# Minibinder variants against a Bacteroidota DUF4286 family protein

Target, a DUF4286 family protein from Bacteroidota: MILYNVTVSIDYDVHTNWLKWMKEVHVPNVLATGLFIENKIAKIHAEEEGGVSYSIQYLLKSWEDYHNYKKKFSLELQKEYHAAYGNKSVAFRTVLEILHHATT

Starting minibinder: NKLINVRVRAKVGELSPEEKKEIEKKLEELEKLNIEKMSDEELEELIEEIAQLIAEAMKSMGEEDVEVYGVEISNAPRLIRFMLRYLRRLLKNQ

Predicted structure:
């Protein structure tokens, strides 16, 4: 399985509104592509001036689904994010192959 | 405002102890830079360099891409500090 991770620092004064918009608008639009199994948003508890850090995690079944996302949808969804919060945050994206997952 | 877009890719492989030490040394150098005095071109080049270091530090995980999209140049110093802290934590946890 493939983890598409967005690491973001969002301005302190808007981070609660950003989180609400992420949950109610942006994440649903990403999931509506049909390529993702799940999403998680995690707060990164690290010392930071003026911002709050989050990890936004999207799970895919395969590299093929990831490449389809990048080819067909990624630019549009990144434009949506930029229009809403691009000037109030900085972010970078990493993709990871999940090698082990255990639940209890 | 100028927008920064960077995409870098690392060759998948094991991260040797020697490679890790080289990345740590480079990170120490970058953490000392006075980025407030840097030109727009220097800031963009620095972001690309840090993205490359992150990709190299993660190459054993099958990571192929590190991407920065649509960052206004006025936010480049914030992004640089954020990525440097991320890289520091990444190396510490390996």
């Amino acid at each position: 399985m493939i983890l598409y991770n967005v690491t973001v620092s969002i301005d302190y004064d808007v981070h609660t509104n950003w989180l609400k918009w992420m949950k109610e608008v942006h994440v649903p639009n990403v999931l509506a592509t049909g390529l993702f199994i799940e999403n998680k948003i995690a707060k990164i508890h690290a010392e930071e001036e003026g911002g709050v850090s989050y990890s936004i995690q999207y799970l895919l079944k395969s590299w093929e689904d990831y490449h389809n996302y990048k080819k067909k949808f990624s630019l549009e969804l990144q434009k949506e994010y930029h229009a809403a919060y691009g000037n109030k945050s900085v972010a970078f994206r990493t993709v990871l192959e999940i090698l082990h997952h255990a639940t209890t | 405002n100028k927008l920064i877009n960077v995409r870098v890719r690392a060759k998948v492989g094991e991260l040797s102890p020697e490679e890790k030490k080289e990345i740590e040394k480079k990170l120490e150098e970058l953490e000392k830079l006075n980025i407030e005095k840097m030109s727009d071109e220097e800031l963009e080049e620095l972001i690309e360099e840090i993205a490359q270091l992150i990709a190299e530090a993660m190459k054993s995980m099958g990571e192929e891409d590190v991407e920065v999209y649509g960052v206004e140049i006025s936010n480049a110093p914030r992004l640089i500090r954020f990525m440097l802290r991320y890289l520091r934590r990444l190396l510490k946890n390996q």

All structures here were predicted, and the binding outcomes were computed from them rather than measured.

## Gly70 to Ile

Gly70, in the binder's second strand, made a backbone hydrogen bond to target His82. Changing it to Ile left computed binding about level, so the starting design remained the parent sequence. Ile70 found no lasting contact, and binder Tyr69 left target Leu75, suggesting that neither lost interaction was essential.

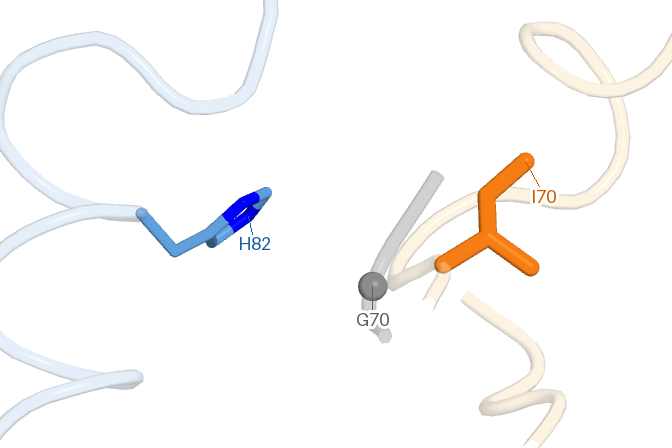
Gly70 to Ile beside target His82, with the old residue gray, the new one orange and the target blue. These views use one predicted model apiece and draw its polar contacts as dashes; the discussion ignores those that don't recur across predictions.

## Met61 to Phe, Tyr69 to Trp, Arg78 to Ala

Binder Met61 lay against target Leu96, and Tyr69 against target Leu75 and Gln78. Arg78, on the binder's third helix, hydrogen-bonded to target Ser9, salt-bridged Asp11 and touched Val90. The variant ranked worse and was dropped. All three replacements lost most or all contact, and the binder shifted, so the cost may have been shared.

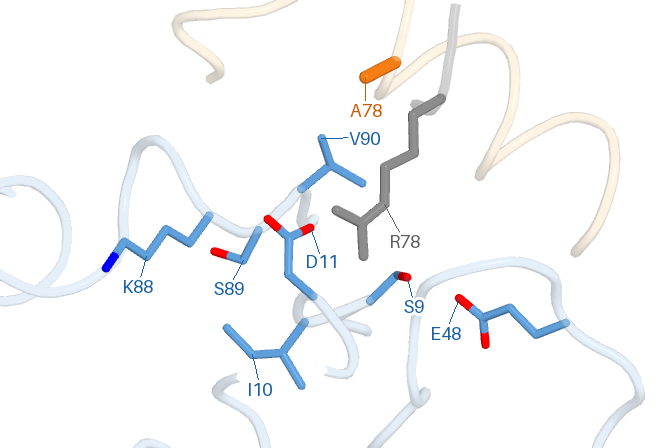
Arg78 to Ala, with target Ser9, Asp11 and Val90.

## Glu63 to Leu, Glu67 to Arg, Arg78 to Ser

Binder Glu63 touched target Thr94, Glu67 paired with target Lys70, Gln78 and the Arg93 backbone, and Arg78 held target Ser9 and Asp11. The prediction hardly moved, and the parent sequence stayed. Ser78 lost the polar bonds, while Arg67 faced the like charge of target Lys70. New contacts with target Tyr66, Leu96 and Glu97 may have compensated.

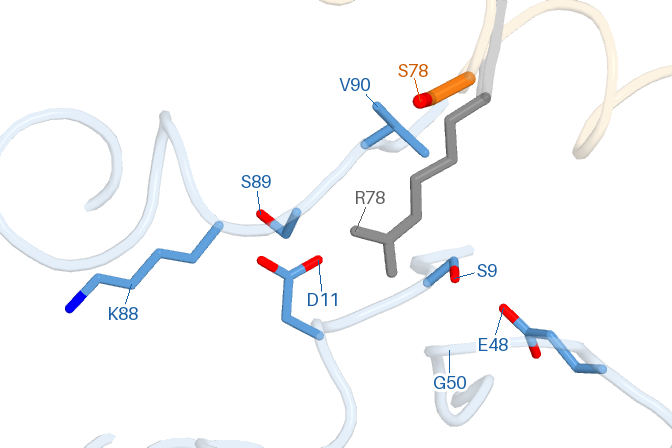
Arg78 to Ser, with target Ser9, Asp11 and Val90.

## Asp65 to Glu

Asp65, in the binder's second strand, only grazed target Tyr66 and Arg93 through Val95. Computed binding went up with Glu, which entered the parent sequence. Glu65 hydrogen-bonded to target Tyr66 and met Val95 through both packing and backbone pairing. The extra methylene probably let the carboxylate reach Tyr66 while the two strands stayed aligned.

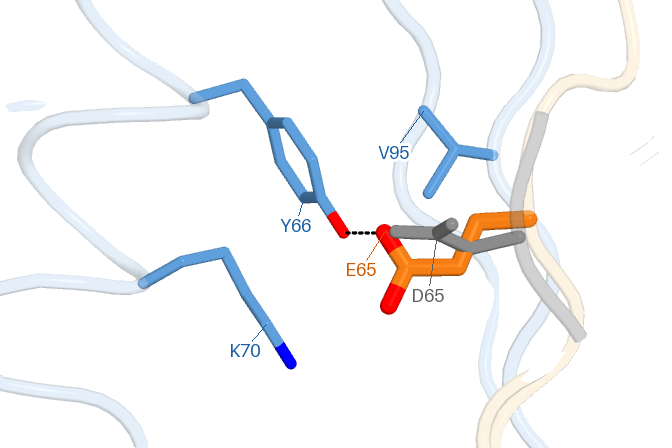
Asp65 to Glu, with target Tyr66, Lys70 and Val95.

## Glu67 to Arg, Arg78 to Glu

These edits reversed the binder charges that paired with target Lys70 and Asp11, respectively. The variant ranked far worse and was discarded. It could not be placed reliably on the target, so its contacts were unknown. Since Arg67 had been tolerated alongside Ser78, repulsion between Glu78 and target Asp11 was a plausible contributor.

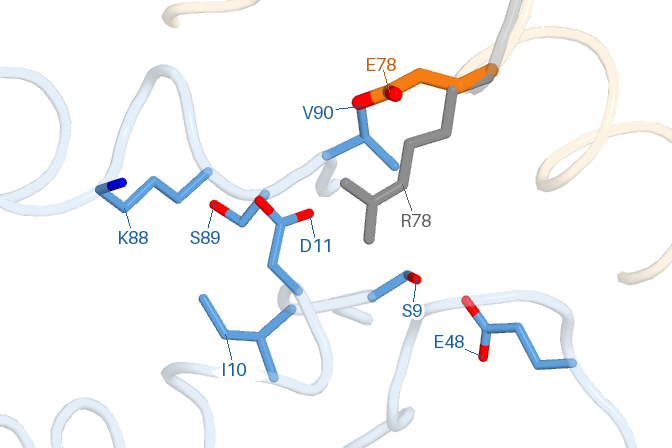
Arg78 to Glu, overlaid on the parent's pose, with target Ser9, Asp11 and Val90.

## Tyr69 to Leu, Tyr86 to Val, Arg89 to Phe

Binder Tyr69 touched target Leu75 and Gln78, Tyr86 covered target Thr7 and Phe92, and Arg89 brushed target Ala46. Computed binding went down sharply, and the edits were left out. Leu69 retained only target Gln78, Val86 only target Phe92, and Phe89 had no stable partner. Thinner packing and lost hydrogen bonds to target Gln78 and His82 probably outweighed a new salt bridge to Glu48.

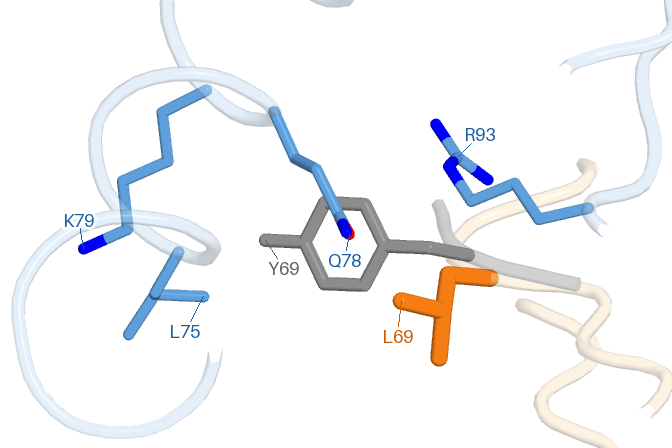
Tyr69 to Leu, with target Leu75, Gln78 and Arg93.

## Gly62 to Met

Binder loop residue Gly62 skimmed target Val95 through Glu97. Met was predicted to diminish binding and was not kept. It made no persistent contact, and binder Glu65 lost its backbone bond to target Val95, although Met61 gained one to target Glu97. The loop may need glycine's flexibility to line up the following strand.

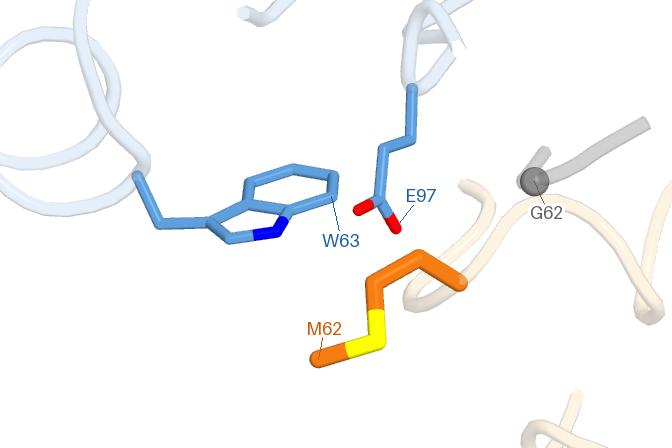
Gly62 to Met, with target Trp63 and Glu97.

## Gly62 to Tyr, Glu65 to Tyr, Phe82 to Arg

Binder Gly62 sat near target Leu96, Glu65 bonded to target Tyr66 and Val95, and Phe82 covered target Thr7 through Ser9, Val90 and Phe92. This set came out far behind in the prediction and was rejected. Both tyrosines found packing, and Arg82 bonded to target Glu48 and Ser53, but it kept only Thr7 from the old patch. Uncovering that largely hydrophobic surface was a likely cost, though no variant isolated it.

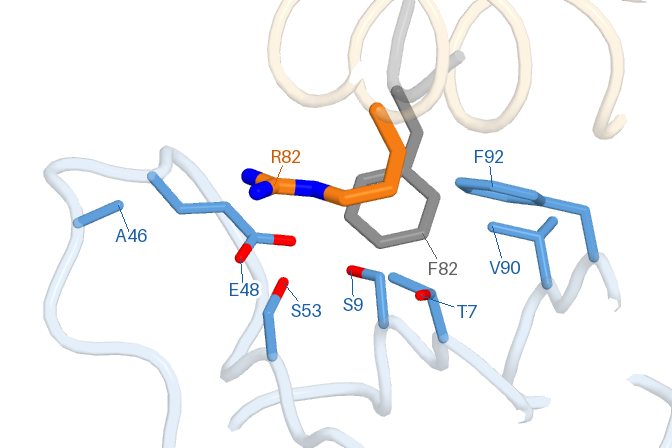
Phe82 to Arg, with target Thr7, Glu48, Ser53 and Phe92.

## Gly62 to Val, Glu67 to Trp, Tyr86 to Phe

Binder Gly62 lightly touched target Glu97, Glu67 salt-bridged target Lys70, and Tyr86 rested on target Thr7 and Phe92. Together the edits were expected to hurt greatly, and none was retained. Phe86 preserved its packing, Val62 met target Glu97, and Trp67 spread over target Tyr4, Lys70, Gln78 and Arg93. A stiffer loop or the missing salt bridge may have outweighed the added contact.

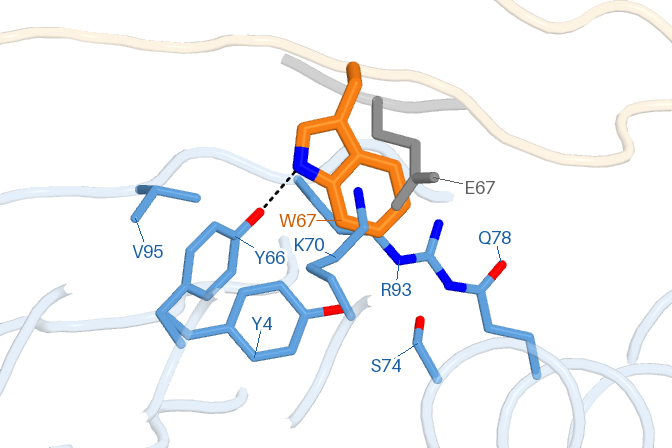
Glu67 to Trp, with target Tyr4, Lys70, Gln78 and Arg93.

## Glu67 to Asp

The side chain of binder Glu67 reached target Lys70 and Gln78. Shortening it made no clear predicted difference, so Glu stayed. Asp67 lost the bond to target Gln78 but kept the Lys70 salt bridge and Arg93 backbone pairing, which apparently sufficed.

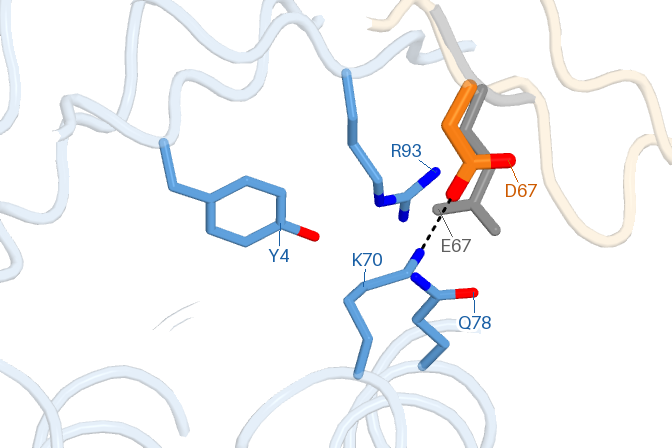
Glu67 to Asp, with target Lys70, Gln78 and Arg93.

## Ser60 to Pro, Leu79 to Val

Binder Ser60 grazed target Leu99, and Leu79 leaned on target Val90. Computed binding dropped steeply, leaving the parent sequence in place. Val79 still reached target Val90, but Pro60 had no lasting contact, and hydrogen bonds to target Gln78 and His82 disappeared. The contacts hardly explained so large a drop; proline may have strained the loop, or valine weakened the helix.

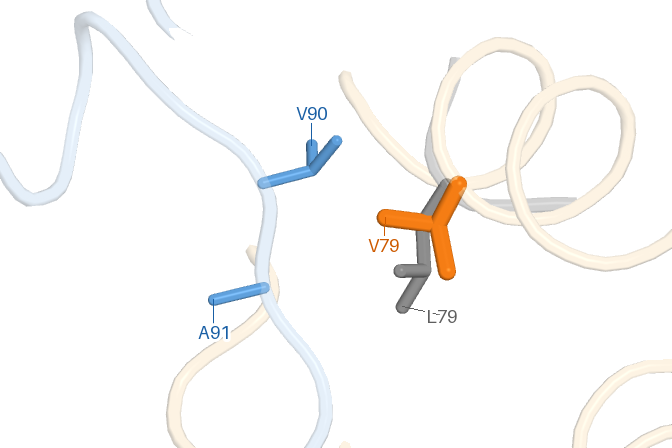
Leu79 to Val, with target Val90 and Ala91.

## Glu63 to Tyr, Tyr69 to Ala

Binder Glu63 touched target Thr94 and bonded to the Val95 backbone, while Tyr69 lay against target Leu75 and Gln78. The pair came out ahead in the prediction and joined the parent sequence. Tyr63 covered target Thr94 and Leu96, Ala69 made a backbone hydrogen bond to target Arg93, and binder Glu72 engaged target His82. Less bulk at position 69 may have let the strand settle closer.

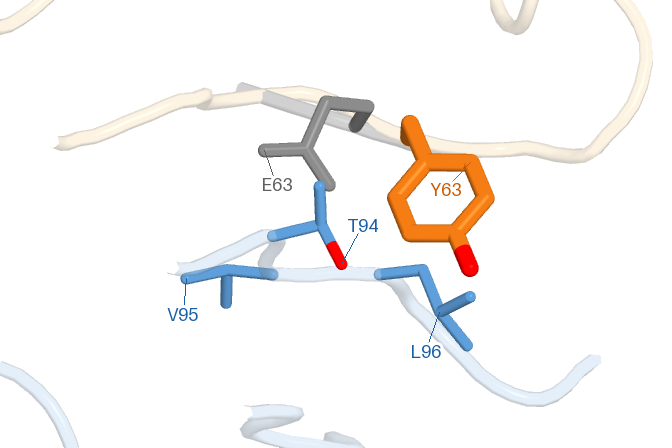
Glu63 to Tyr, with target Thr94, Val95 and Leu96.

## Ala69 to Tyr, Met83 to Phe

Binder Ala69 bonded to target Arg93, and Met83 touched target Phe92. With both enlarged, the variant ranked far worse and was set aside. Tyr69 traded that bond for its former packing, while Phe83 still met target Phe92. The result fitted a preference for a small residue at 69, but crowding by the rigid Phe83 ring was also possible.

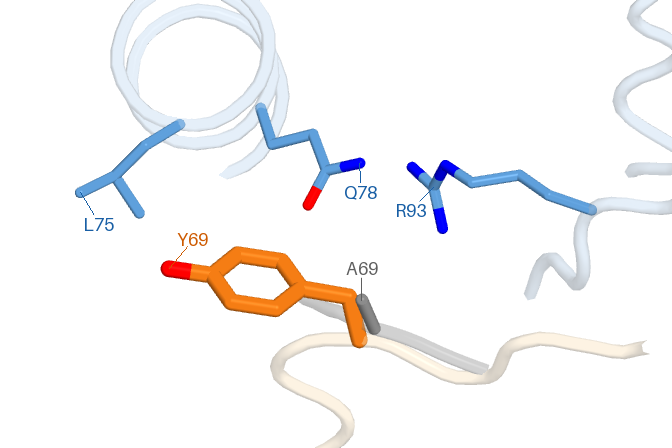
Ala69 to Tyr, with target Leu75, Gln78 and Arg93.

## Val66 to Lys, Glu72 to Leu, Arg89 to Trp

Binder Val66, Glu72 and Arg89 contacted target Thr94, His82 and Ala46, respectively. These edits were predicted to diminish binding severely and went no further. Lys66 scarcely reached its partner, Leu72 kept packing but lost a hydrogen bond, and Trp89 moved to target Ile44. Binder Glu65 also lost backbone pairing with target Val95, so removing the strand-favoring valine may have loosened this edge.

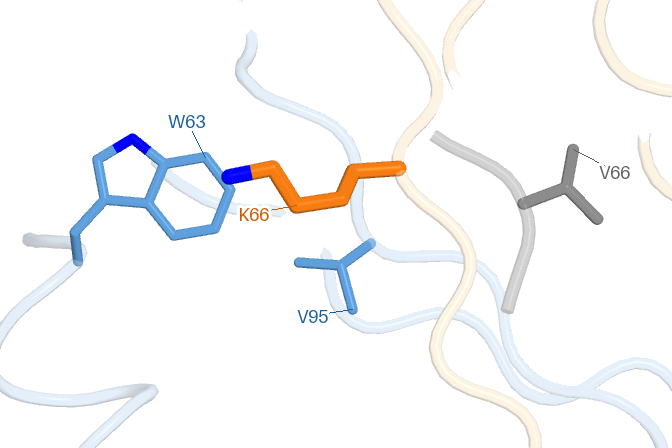
Val66 to Lys, with the old binder overlaid on the new pose near target Trp63 and Val95.

## Glu31 to Ala, Tyr63 to Gly, Glu64 to Ser

Glu31, in the binder's first helix, had no regular target contact. Binder Tyr63 covered target Thr94 and Leu96, and Glu64 met target Trp63 and the Val95 backbone. The combination was predicted to boost binding and became the parent sequence.

Ala31 remained out of contact and Gly63 gave up most packing, but Ser64 added a hydrogen bond to the target's Val95 backbone. Binder Gly62 also paired with target Glu97. A more flexible loop and a short hydroxyl side chain may together have extended the strand pairing.

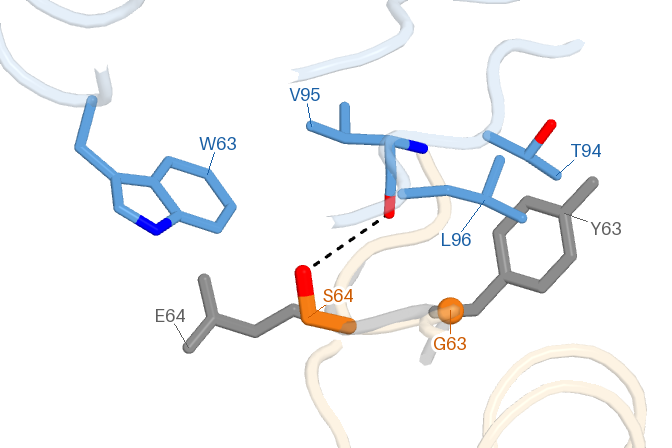
Glu64 to Ser and Tyr63 to Gly, with target Trp63, Thr94, Val95 and Leu96.

## Val12 to Arg

Binder loop residue Val12 touched target Leu99. Computed binding held steady with Arg, which was not adopted. Arg12 made no consistent contact, suggesting that this packing contributed little.

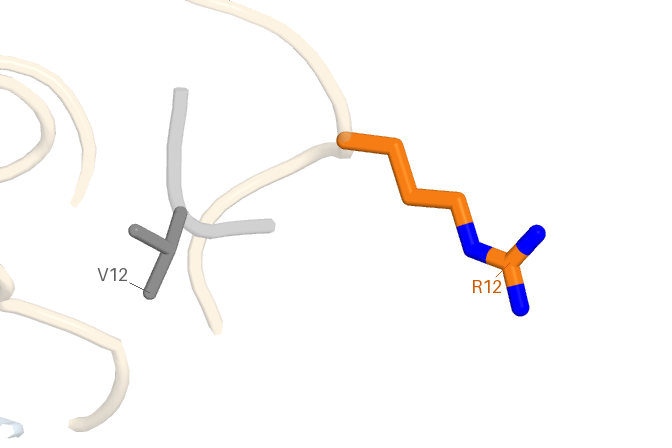
Val12 to Arg, with the old binder overlaid on the new pose and no target residue close enough to draw.

## Ser64 to Val, Glu65 to Ser

The side chains of binder Ser64 and Glu65 hydrogen-bonded to target Val95 and Tyr66, respectively. The variant ranked about level with the parent sequence, which was retained. Both side-chain bonds vanished, yet both positions still paired with the target's Val95 backbone, so that pairing probably mattered more.

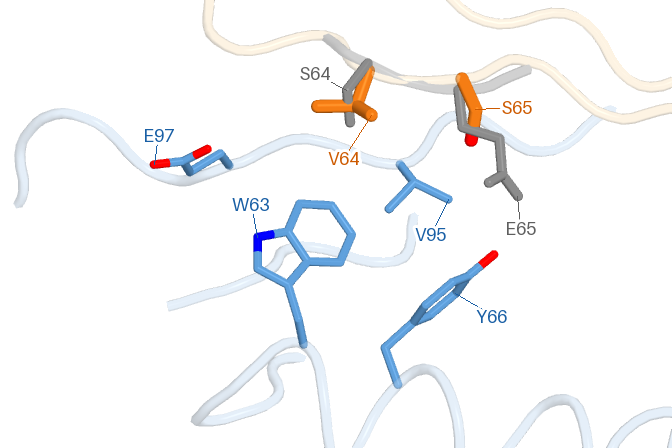
Ser64 to Val and Glu65 to Ser, with target Trp63, Tyr66 and Val95.

## What this target wants from a binder

The best design carried Glu31 to Ala, Glu63 to Gly, Glu64 to Ser, Asp65 to Glu and Tyr69 to Ala. It ranked far better than the start, with a confidently predicted interface. Of these edits, only Asp65 to Glu was tested alone.

Final sequence: NKLINVRVRAKVGELSPEEKKEIEKKLEELAKLNIEKMSDEELEELIEEIAQLIAEAMKSMGGSEVEVAGVEISNAPRLIRFMLRYLRRLLKNQ

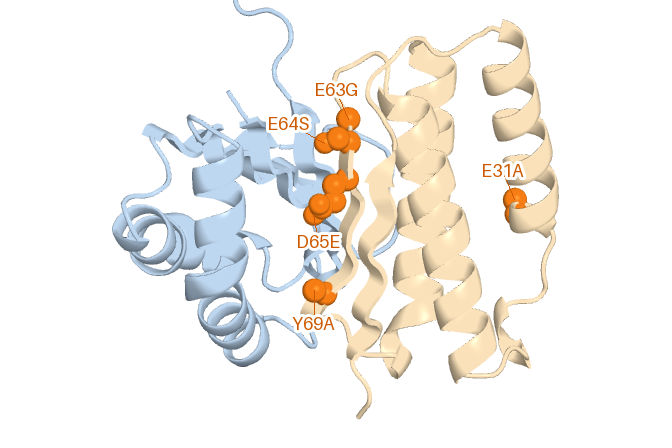
The final complex, with the target pale blue, the binder pale orange and side chains that differ from the start as orange spheres.

The predictions favored backbone pairing from binder positions 62 to 67 along target Glu97, Val95 and Arg93. The best arrangement had Gly at 62 and 63, Ser at 64, Val at 66 and Ala at 69. Glu outranked Asp at 65, where it reached target Tyr66. Either acid at 67 suited target Lys70, and binder Glu72 added a bond to target His82.

On the binder's third helix, the predictions favored hydrophobic Leu79, Phe82, Met83 and Tyr86 over target Thr7, Val90 and Phe92, with Arg78 facing target Ser9 and Asp11.

They argued against enlarging binder Gly62. With less certainty, because the edits came in groups, they also disfavored reversing both charges at 67 and 78, placing a charge at 66 or 82, putting proline at 60, and shrinking 79 or 86.